User: The target is a putative metal-dependent hydrolase from Bacillota. What is its binding site like, and how does this 86-residue minibinder sit there?

Target: MKALQQEADIWYLGHSGFAVQTTEHFLIFDYYNDKPITVTRGLDAGVIEPAELRDKQVVVFSSHHHADHFNRLILDWAEKLPHVRYVLSSDIRAAQGAANTTVVTPGKRLELDDVTVQTLESTDEGVAFAVETDGLSIYHAGDLNWWHWAGEPEKENAQMAAKYKREIDKLRGRHFDIAFVPVDPRLEKQYLWGLSYFMQTVGAEMVFPMHFWEDYNVFARLRQDQDAARFREPIQAITRRGQHFHYPRSAD

Starting binder: MRLRGFSRERLINLLKKMVRDGISPARFAHRMPGEALASGYEPGSAEELRRIFAEMARELLESDEFKALPPETQESTRRVLERRMR

This is the structural model for those sequences.
């Protein structure tokens, strides 16, 4: 008898923003861009319409305060979504005293009813999230990445490498169902280093490169880059905001 | 409102803080697109973001506020930003 396979639906909301619908929950990560590119609105345009979520158990995560990861507009949703919960990094000033809000710091483990959250320290600002709910494990790195900048002093890049590896090593022995991991083409030849270390050390069944600033050509690079060969199959190619994906991946 | 001016004061204050904390000019350049978003820029494509970055960099490098910074800060920041404009 096979174990029951848990399922999820994933939408790309832009940059590092994602929505994940599991059996009992609707999770939103690092949503900032409430402006659709097309005349269409809603999830298919990469935009959250809070009225469409009234019957869902919504949990909203923000990894840190930067404008490309957090939009204070999300806090207004509590007026329309009485069950909404917020899990916001402590550097987000607007989170202090906000209704339905849990403020988190790095290295914390907590439970929100049926949602278990573990935080890691970012190499930039705030936290990364490891979330377990509804039989699924979901990772959102925020800006936790191996920010290697070519041409910078070797000592600074070595400190970045050590900090990144130390944080990811805390996840060793885990394997996620769904992972959202930065892959920023501005890092030039080293753009894969963060993703490669995560996939070699931790791994995920489906991984979504993010933080590529709408440079969708990064996915063509990933398909052709020999350094990605060992972990290419789990990579989900994104071509537009509002794109929908289903977990588990189709075998065919 | 896809394009607006960026806040030069916000960028200068960030740069001063990063220099004080020993943070490299490359890390400063990494955060510049986020400051554009905070100032009301809403880029629709990677090419538009690159263009906005180049405009922000030129305005910063030519500003009186930037020119008042230590010469070594000016030189290292200019080198990084010009690399990123290509």
């Amino acid at each position: 008898m096979k174990a029951l396979q848990q399922e999820a639906d994933i939408w790309y909301l832009g940059h590092s923003g994602f929505a994940v619908q599991t059996t009992e929950h609707f999770l939103i990560f690092d949503y900032y861009n409430d402006k659709p590119i097309t005349v269409t609105r809603g999830l298919d345009a990469g935009v959250i319409e809070p009225a469409e979520l009234r019957d869902k158990q919504v949990v909203v995560f923000s990894s840190h305060h930067h404008a490309d990861h957090f939009n204070r507009l999300i806090l207004d949703w509590a007026e329309k979504l009485p069950h909404v919960r917020y899990v916001l990094s402590s550097d987000i000033r607007a989170a202090q005293g906000a209704a339905n809000t849990t403020v988190v710091t790095p290295g914390k483990r907590l439970e929100l009813d049926d949602v278990t959250v573990q935080t890691l320290e970012s190499t930039d600002e705030g936290v990364a999230f490891a979330v377990e709910t509804d039989g699924l494990s979901i990772y959102h790195a925020g800006d936790l990445n191996w920010w290697h900048w070519a041409g910078e002093p070797e000592k600074e890049n070595a400190q970045m490498a050590a900090k990144y590896k130390r944080e990811i090593d805390k996840l060793r022995g885990r394997h996620f169902d769904i992972a959202f991991v930065p892959v920023d083409p501005r890092l030039e030849k080293q753009y894969l280093w963060g993703l490669s270390y995560f996939m070699q050390t931790v791994g995920a069944e489906m991984v979504f490169p993010m933080h590529f600033w709408e440079d969708y050509n990064v996915f063509a690079r990933l398909r052709q880059d020999q350094d990605a060969a060992r972990f290419r199959e789990p990579i989900q190619a994104i071509t537009r905001r509002g794109q929908h994906f289903h977990y588990p991946r189709s075998a065919d | 409102m896809r394009l607006r001016g960026f806040s030069r004061e916000r960028l200068i204050n960030l740069l001063k803080k990063m220099v004080r904390d020993g943070i490299s000019p490359a890390r400063f350049a990494h955060r510049m697109p986020g400051e554009a978003l905070a100032s009301g820029y809403e880029p629709g494509s990677a090419e538009e973001l690159r263009r906005i970055f180049a405009e922000m960099a030129r305005e910063l490098l030519e500003s009186d506020e930037f020119k008042a910074l230590p010469p070594e800060t000016q030189e290292s920041t200019r080198r990084v930003l010009e690399r990123r404009m290509r």

Expert: The site is mostly loops, with aromatic residues such as Tyr32, Trp149 and Trp213 among histidines and charged side chains. The binder lays helix 2 across it, with further contacts from its loops and helices 3 and 5. Every structure and binding outcome here is computed rather than measured.

Each variant makes replacements in the incumbent, the best binder so far.

User: What happens with leucine in place of Gly22 and methionine in place of Leu37?

Expert: Gly22, in a loop, has no steady contact, while Leu37 on helix 2 rests against target Tyr32, Ala67, Asp68 and Trp213. The modelled interaction gets much weaker. The binder has no reliable placement, and either replacement could be responsible.

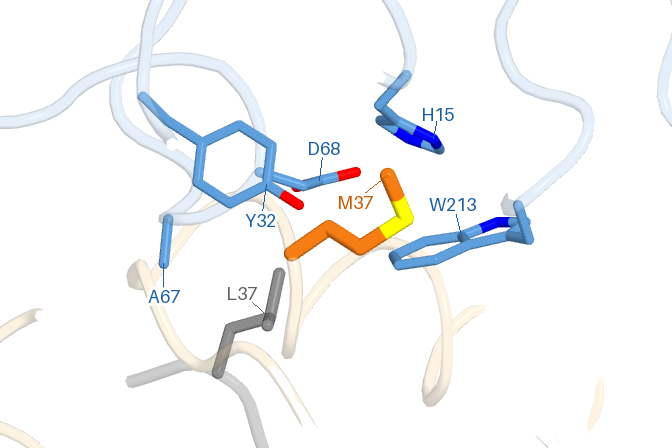
Methionine (orange) in place of Leu37 (gray), overlaid on the earlier pose, with target residues including Tyr32 and Trp213 in blue. Each close-up shows one of several predicted models, with close polar atoms joined by dashes; the discussion ignores those that don't recur across predictions.

User: And alanine in place of Pro25, with glutamine in place of Ala46?

Expert: Pro25 on helix 2 has no regular partner; Ala46 on helix 3 touches target Asp215. This pair weakens the modelled interaction, leaving the pose too uncertain to show why.

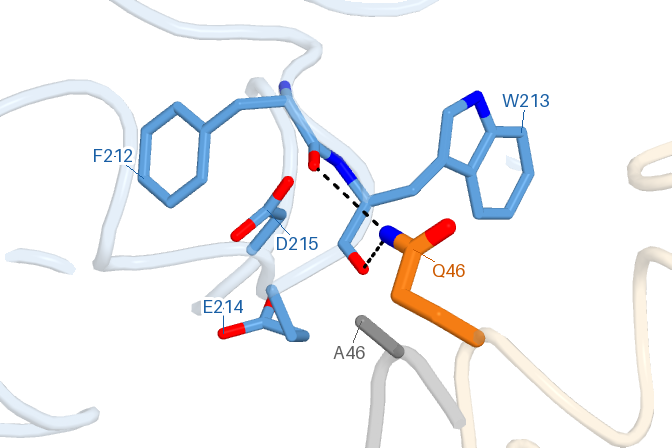
Glutamine in place of Ala46, with target Trp213, Glu214 and Asp215.

User: What about asparagine in place of Ala46, alone?

Expert: With only that neighbor of target Asp215 changed, the modelled interaction gets weaker. No dependable pose emerges, though a larger polar side chain may fit poorly here.

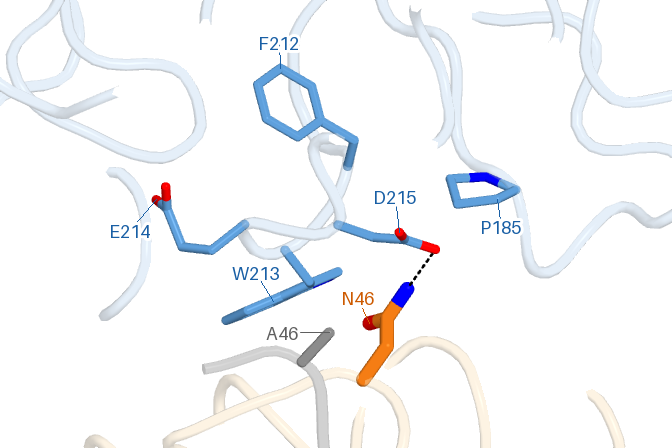
Asparagine in place of Ala46, with target Phe212, Trp213 and Asp215.

User: How does phenylalanine in place of Gly34 fare?

Expert: Gly34 on helix 2 just grazes target Ala67 and Trp213. The modelled interaction becomes far weaker, with no settled pose. Glycine lets a helix approach closely, so there is probably no room for a ring.

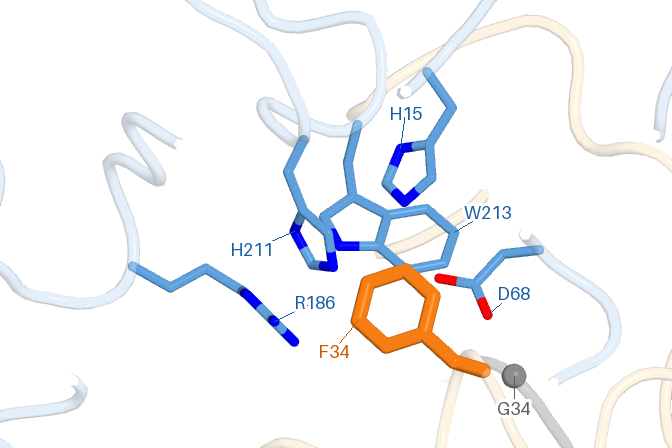
Phenylalanine in place of Gly34, overlaid on the earlier pose, with target Asp68, His211 and Trp213.

User: What about histidine in place of Arg31 and glutamate in place of Pro33?

Expert: Both sit on helix 2, Arg31 against target His66 and Pro33 against target Trp213. The modelled interaction gets stronger, and this variant becomes the incumbent.

Both contacts survive, and Glu33 adds a salt bridge to target Arg186. The pose shifts: binder Arg27 now hydrogen-bonds to the backbone of target Asp124 and pairs with target Glu125. Binder His30 trades target Arg186 and Trp149 for a hydrogen bond to target Asp143, and binder Leu37 leaves target Asp68. Charge pairing and removing a helical proline may both help, but neither replacement can take sole credit.

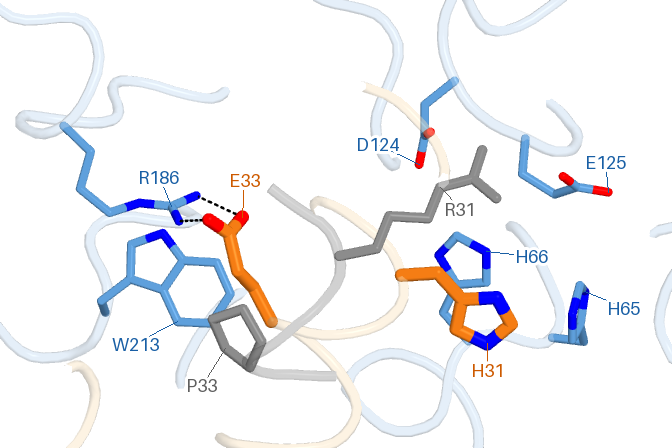
Glutamate in place of Pro33 and histidine in place of Arg31, with target His66, Arg186 and Trp213.

User: And phenylalanine in place of His31, with leucine in place of Arg84?

Expert: His31 touches target His66. Arg84 on helix 5 lies against target Trp149, near the like charge of target Arg186. A much weaker modelled interaction results, without a trustworthy pose. Any relief of repulsion seems outweighed, though it is unclear by which replacement.

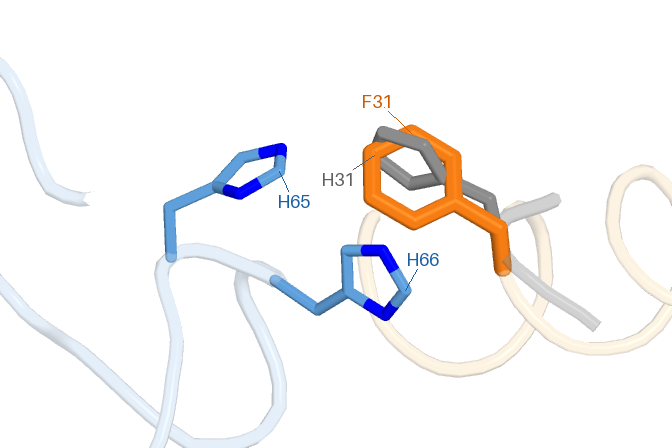
Phenylalanine in place of His31, overlaid on the earlier pose, with target His65 and His66.

User: What of methionine in place of Arg27 and tyrosine in place of Arg84?

Expert: Arg27 engages target Asp124 and Glu125, and Arg84 meets target Trp149. The modelled interaction weakens sharply, and the pose is uncertain. Methionine cannot form a salt bridge, which may matter, but losing Arg84 could also explain it.

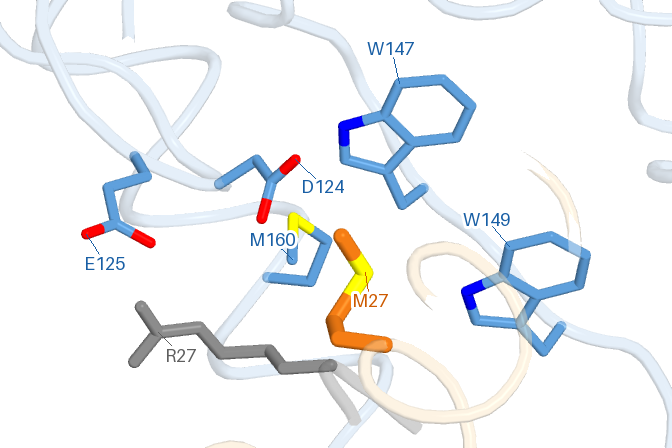
Methionine in place of Arg27, with target Asp124, Glu125 and Trp147.

User: What does alanine in place of Leu37 do?

Expert: Leu37 now nestles among target His15, Tyr32 and Trp213. The modelled interaction is about unchanged, so the incumbent keeps leucine. Ala37 reaches only Trp213, and binder Arg83 loses a salt bridge to target Glu152. The contacts do not explain why these losses cost so little.

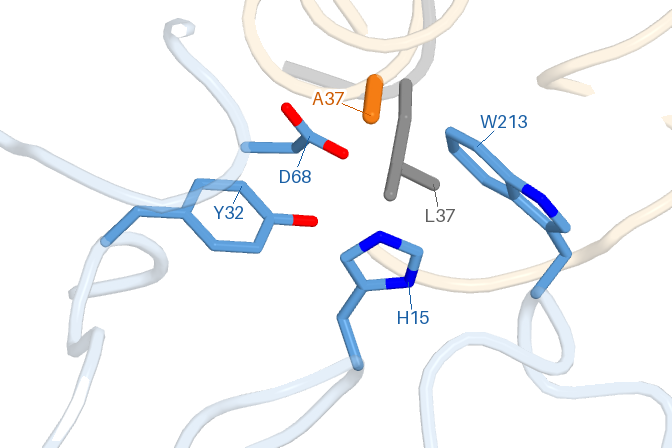
Alanine in place of Leu37, with target His15, Tyr32 and Trp213.

User: And phenylalanine in place of Leu49?

Expert: Leu49 on helix 3 leans on target Trp213. Here the modelled interaction gets much stronger, and Phe49 joins His31 and Glu33 in the incumbent.

Phe49 meets the same tryptophan, and its broad aromatic ring plausibly fits the indole better. Binder Pro43 gains a backbone hydrogen bond to target Asn33 and contact with target Lys35. Binder Arg83 switches its salt bridge from target Glu152 to Glu188, while binder His30 loses its bond to target Asp143.

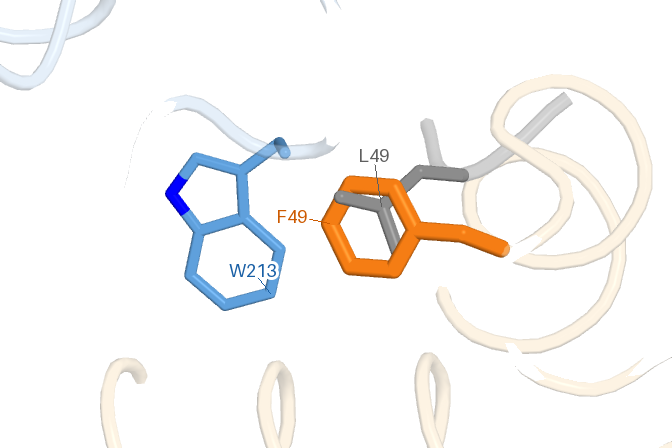
Phenylalanine in place of Leu49, with target Trp213.

User: How about isoleucine in place of Ala38?

Expert: Ala38 on helix 2 sits against target Tyr32 and Ala67. The replacement makes the modelled interaction far weaker. Ile38 keeps both partners and binder Ala46 gains target Glu214, but binder His30 loses its hydrogen bond and packing with target His211. The branched bulk may nudge the helix out of position.

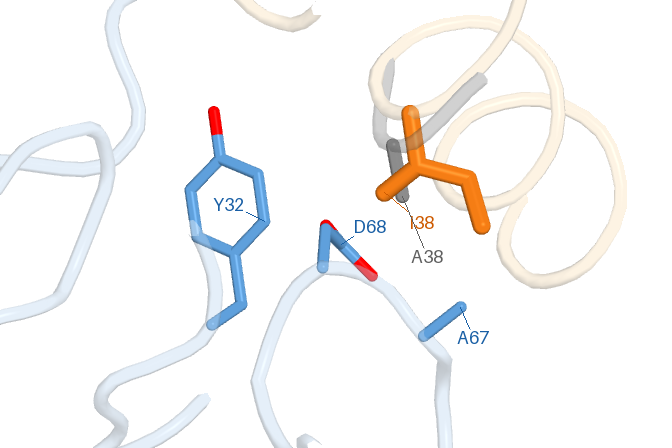
Isoleucine in place of Ala38, with target Tyr32, Ala67 and Asp68.

User: What does alanine in place of Leu37 do in this incumbent?

Expert: Leu37 still touches target His15, Tyr32 and Trp213. This time the modelled interaction gets much weaker. Ala37 again keeps only Trp213, but now binder His30 moves from target His211 to Asp124 and Asp143, and binder Arg27 loses a salt bridge to target Asp124. The arrangement with Phe49 apparently depends more on leucine, so tolerance in one design need not transfer to another.

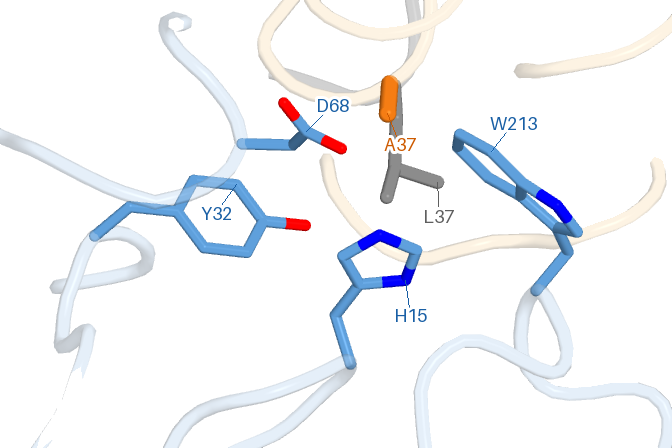
Alanine in place of Leu37, with target His15, Tyr32, Asp68 and Trp213.

User: And methionine in place of Arg83?

Expert: Arg83 on helix 5 touches target Ala150, hydrogen-bonds to its backbone and pairs with target Glu188. The modelled interaction is greatly weakened, and no reliable pose remains. Methionine offers length without charge or hydrogen-bond donors, which probably accounts for the loss.

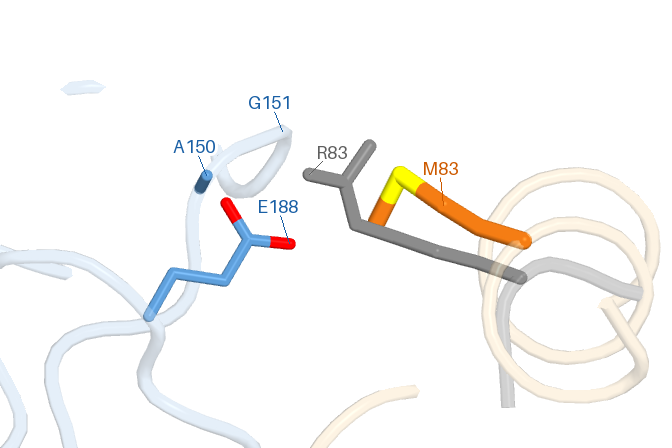
Methionine in place of Arg83, with target Ala150, Gly151 and Glu188.

User: What about asparagine in place of Ala46 together with alanine in place of Ser76?

Expert: Ala46 now only brushes target Trp213, and Ser76 on helix 5 has no lasting contact. The modelled interaction comes out far weaker. Asn46 hydrogen-bonds to the backbone of target Trp213 and touches target Asp215, yet binder His30 loses packing with target His211, and binder Pro43 its bond to target Asn33. Asparagine's earlier result makes it the likelier cause, perhaps gaining local contacts at the expense of others.

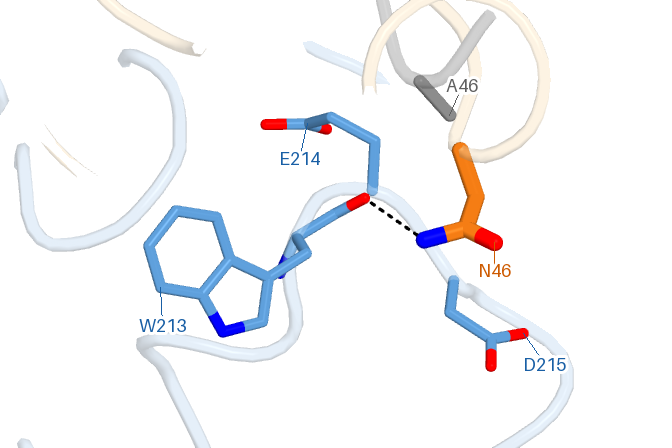
Asparagine in place of Ala46, with target Trp213, Glu214 and Asp215.

User: How does glutamine in place of Glu33 fare?

Expert: Glu33 lies against target Trp213 and Arg186, forming a salt bridge with the latter. The modelled interaction gets much weaker. Gln33 keeps both neighbors, but a hydrogen bond replaces the salt bridge, and binder His30 leaves target His211 for Asp143 and Arg186. Since the two side chains are nearly the same shape, the negative charge appears to be what matters.

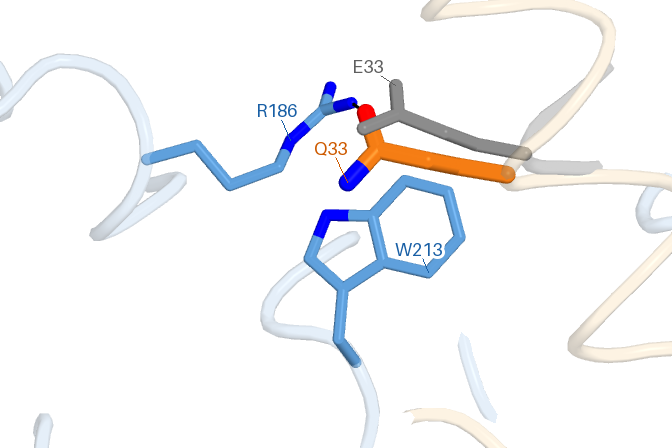
Glutamine in place of Glu33, with target Arg186 and Trp213.

User: And glutamine in place of His30?

Expert: His30 on helix 2 contacts target Trp147 and His211, hydrogen-bonding to the latter. The modelled interaction holds roughly steady, and the incumbent stays. Gln30 keeps Trp147 and bonds to target Asp143 instead, suggesting that one polar contact can stand in for the other.

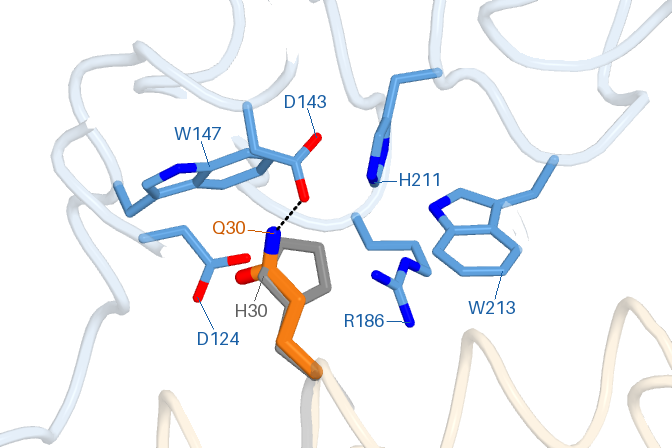
Glutamine in place of His30, with target Asp143, Trp147 and His211.

User: What happens with leucine in place of Ala38?

Expert: Ala38 is the residue tucked against target Tyr32 and Ala67. A far weaker modelled interaction follows, with no convincing placement. Together with the isoleucine result, this points to a space too tight for large side chains.

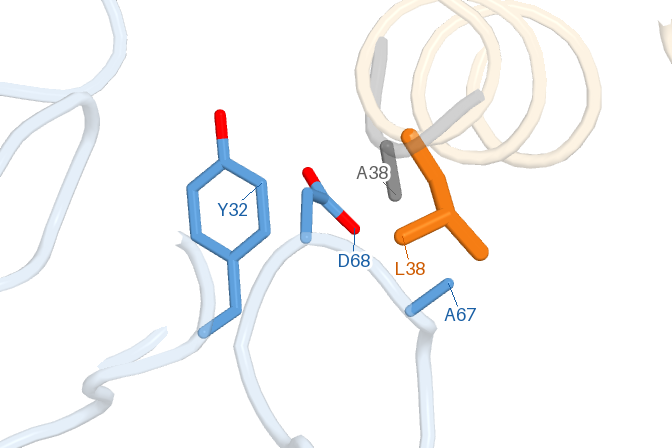
Leucine in place of Ala38, with target Tyr32, Ala67 and Asp68.

User: What about arginine in place of Glu33 and threonine in place of Glu42?

Expert: Glu33 pairs with target Arg186. Glu42, in a loop, pairs with target Lys35 in the starting design but has no steady partner now. The modelled interaction weakens greatly, leaving the pose unresolved. Repulsion between Arg33 and target Arg186 is plausible, although Thr42 may contribute.

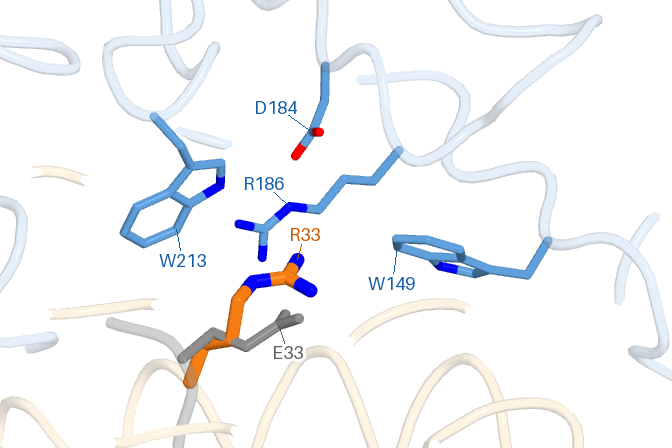
Arginine in place of Glu33, with target Trp149, Arg186 and Trp213.

User: And tyrosine in place of His30, with methionine in place of Phe49?

Expert: His30 meets target Trp147 and His211, while Phe49 meets target Trp213. The pair leaves the modelled interaction much weaker and the placement in doubt. Tyrosine may crowd its site, or methionine may lose the aromatic fit; this variant cannot separate the two.

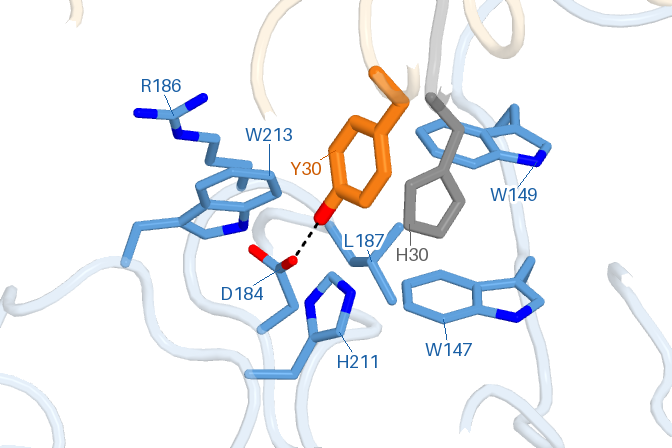
Tyrosine in place of His30, with target Trp147, Arg186 and His211.

User: Which design is best overall?

Expert: It is the incumbent with histidine in place of Arg31, glutamate in place of Pro33 and phenylalanine in place of Leu49. Its modelled interaction is far stronger than the starting binder's, and its interface is confidently predicted.

Final binder: MRLRGFSRERLINLLKKMVRDGISPARFAHHMEGEALASGYEPGSAEEFRRIFAEMARELLESDEFKALPPETQESTRRVLERRMR

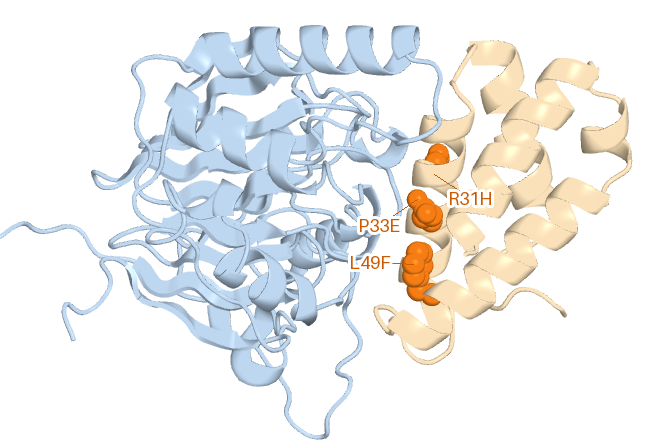
The whole final complex, with the target pale blue, the binder pale orange and side chains that differ from the start as orange spheres.

User: What does this target want from a binder?

Expert: The predictions favor hydrophobic packing around target Trp213, with an aromatic ring at binder position 49 and a leucine at 37 that also reaches target His15 and Tyr32. They also favor matched charges: a negative side chain at binder 33 for target Arg186, and arginine at binder 83 for target Glu188 and the Ala150 backbone.

Binder position 30 accepts histidine or glutamine, both able to hydrogen-bond beside target Trp147. Binder Arg27 facing target Asp124 and Glu125, binder His31 against target His66, and binder Arg84 against target Trp149 look worth keeping, though none is tested alone.

The predictions disfavor a neutral side chain at binder position 33 or 83, and added bulk at binder Gly34, Ala38 and Ala46, where small residues seem to let the rest of the interface settle against the target.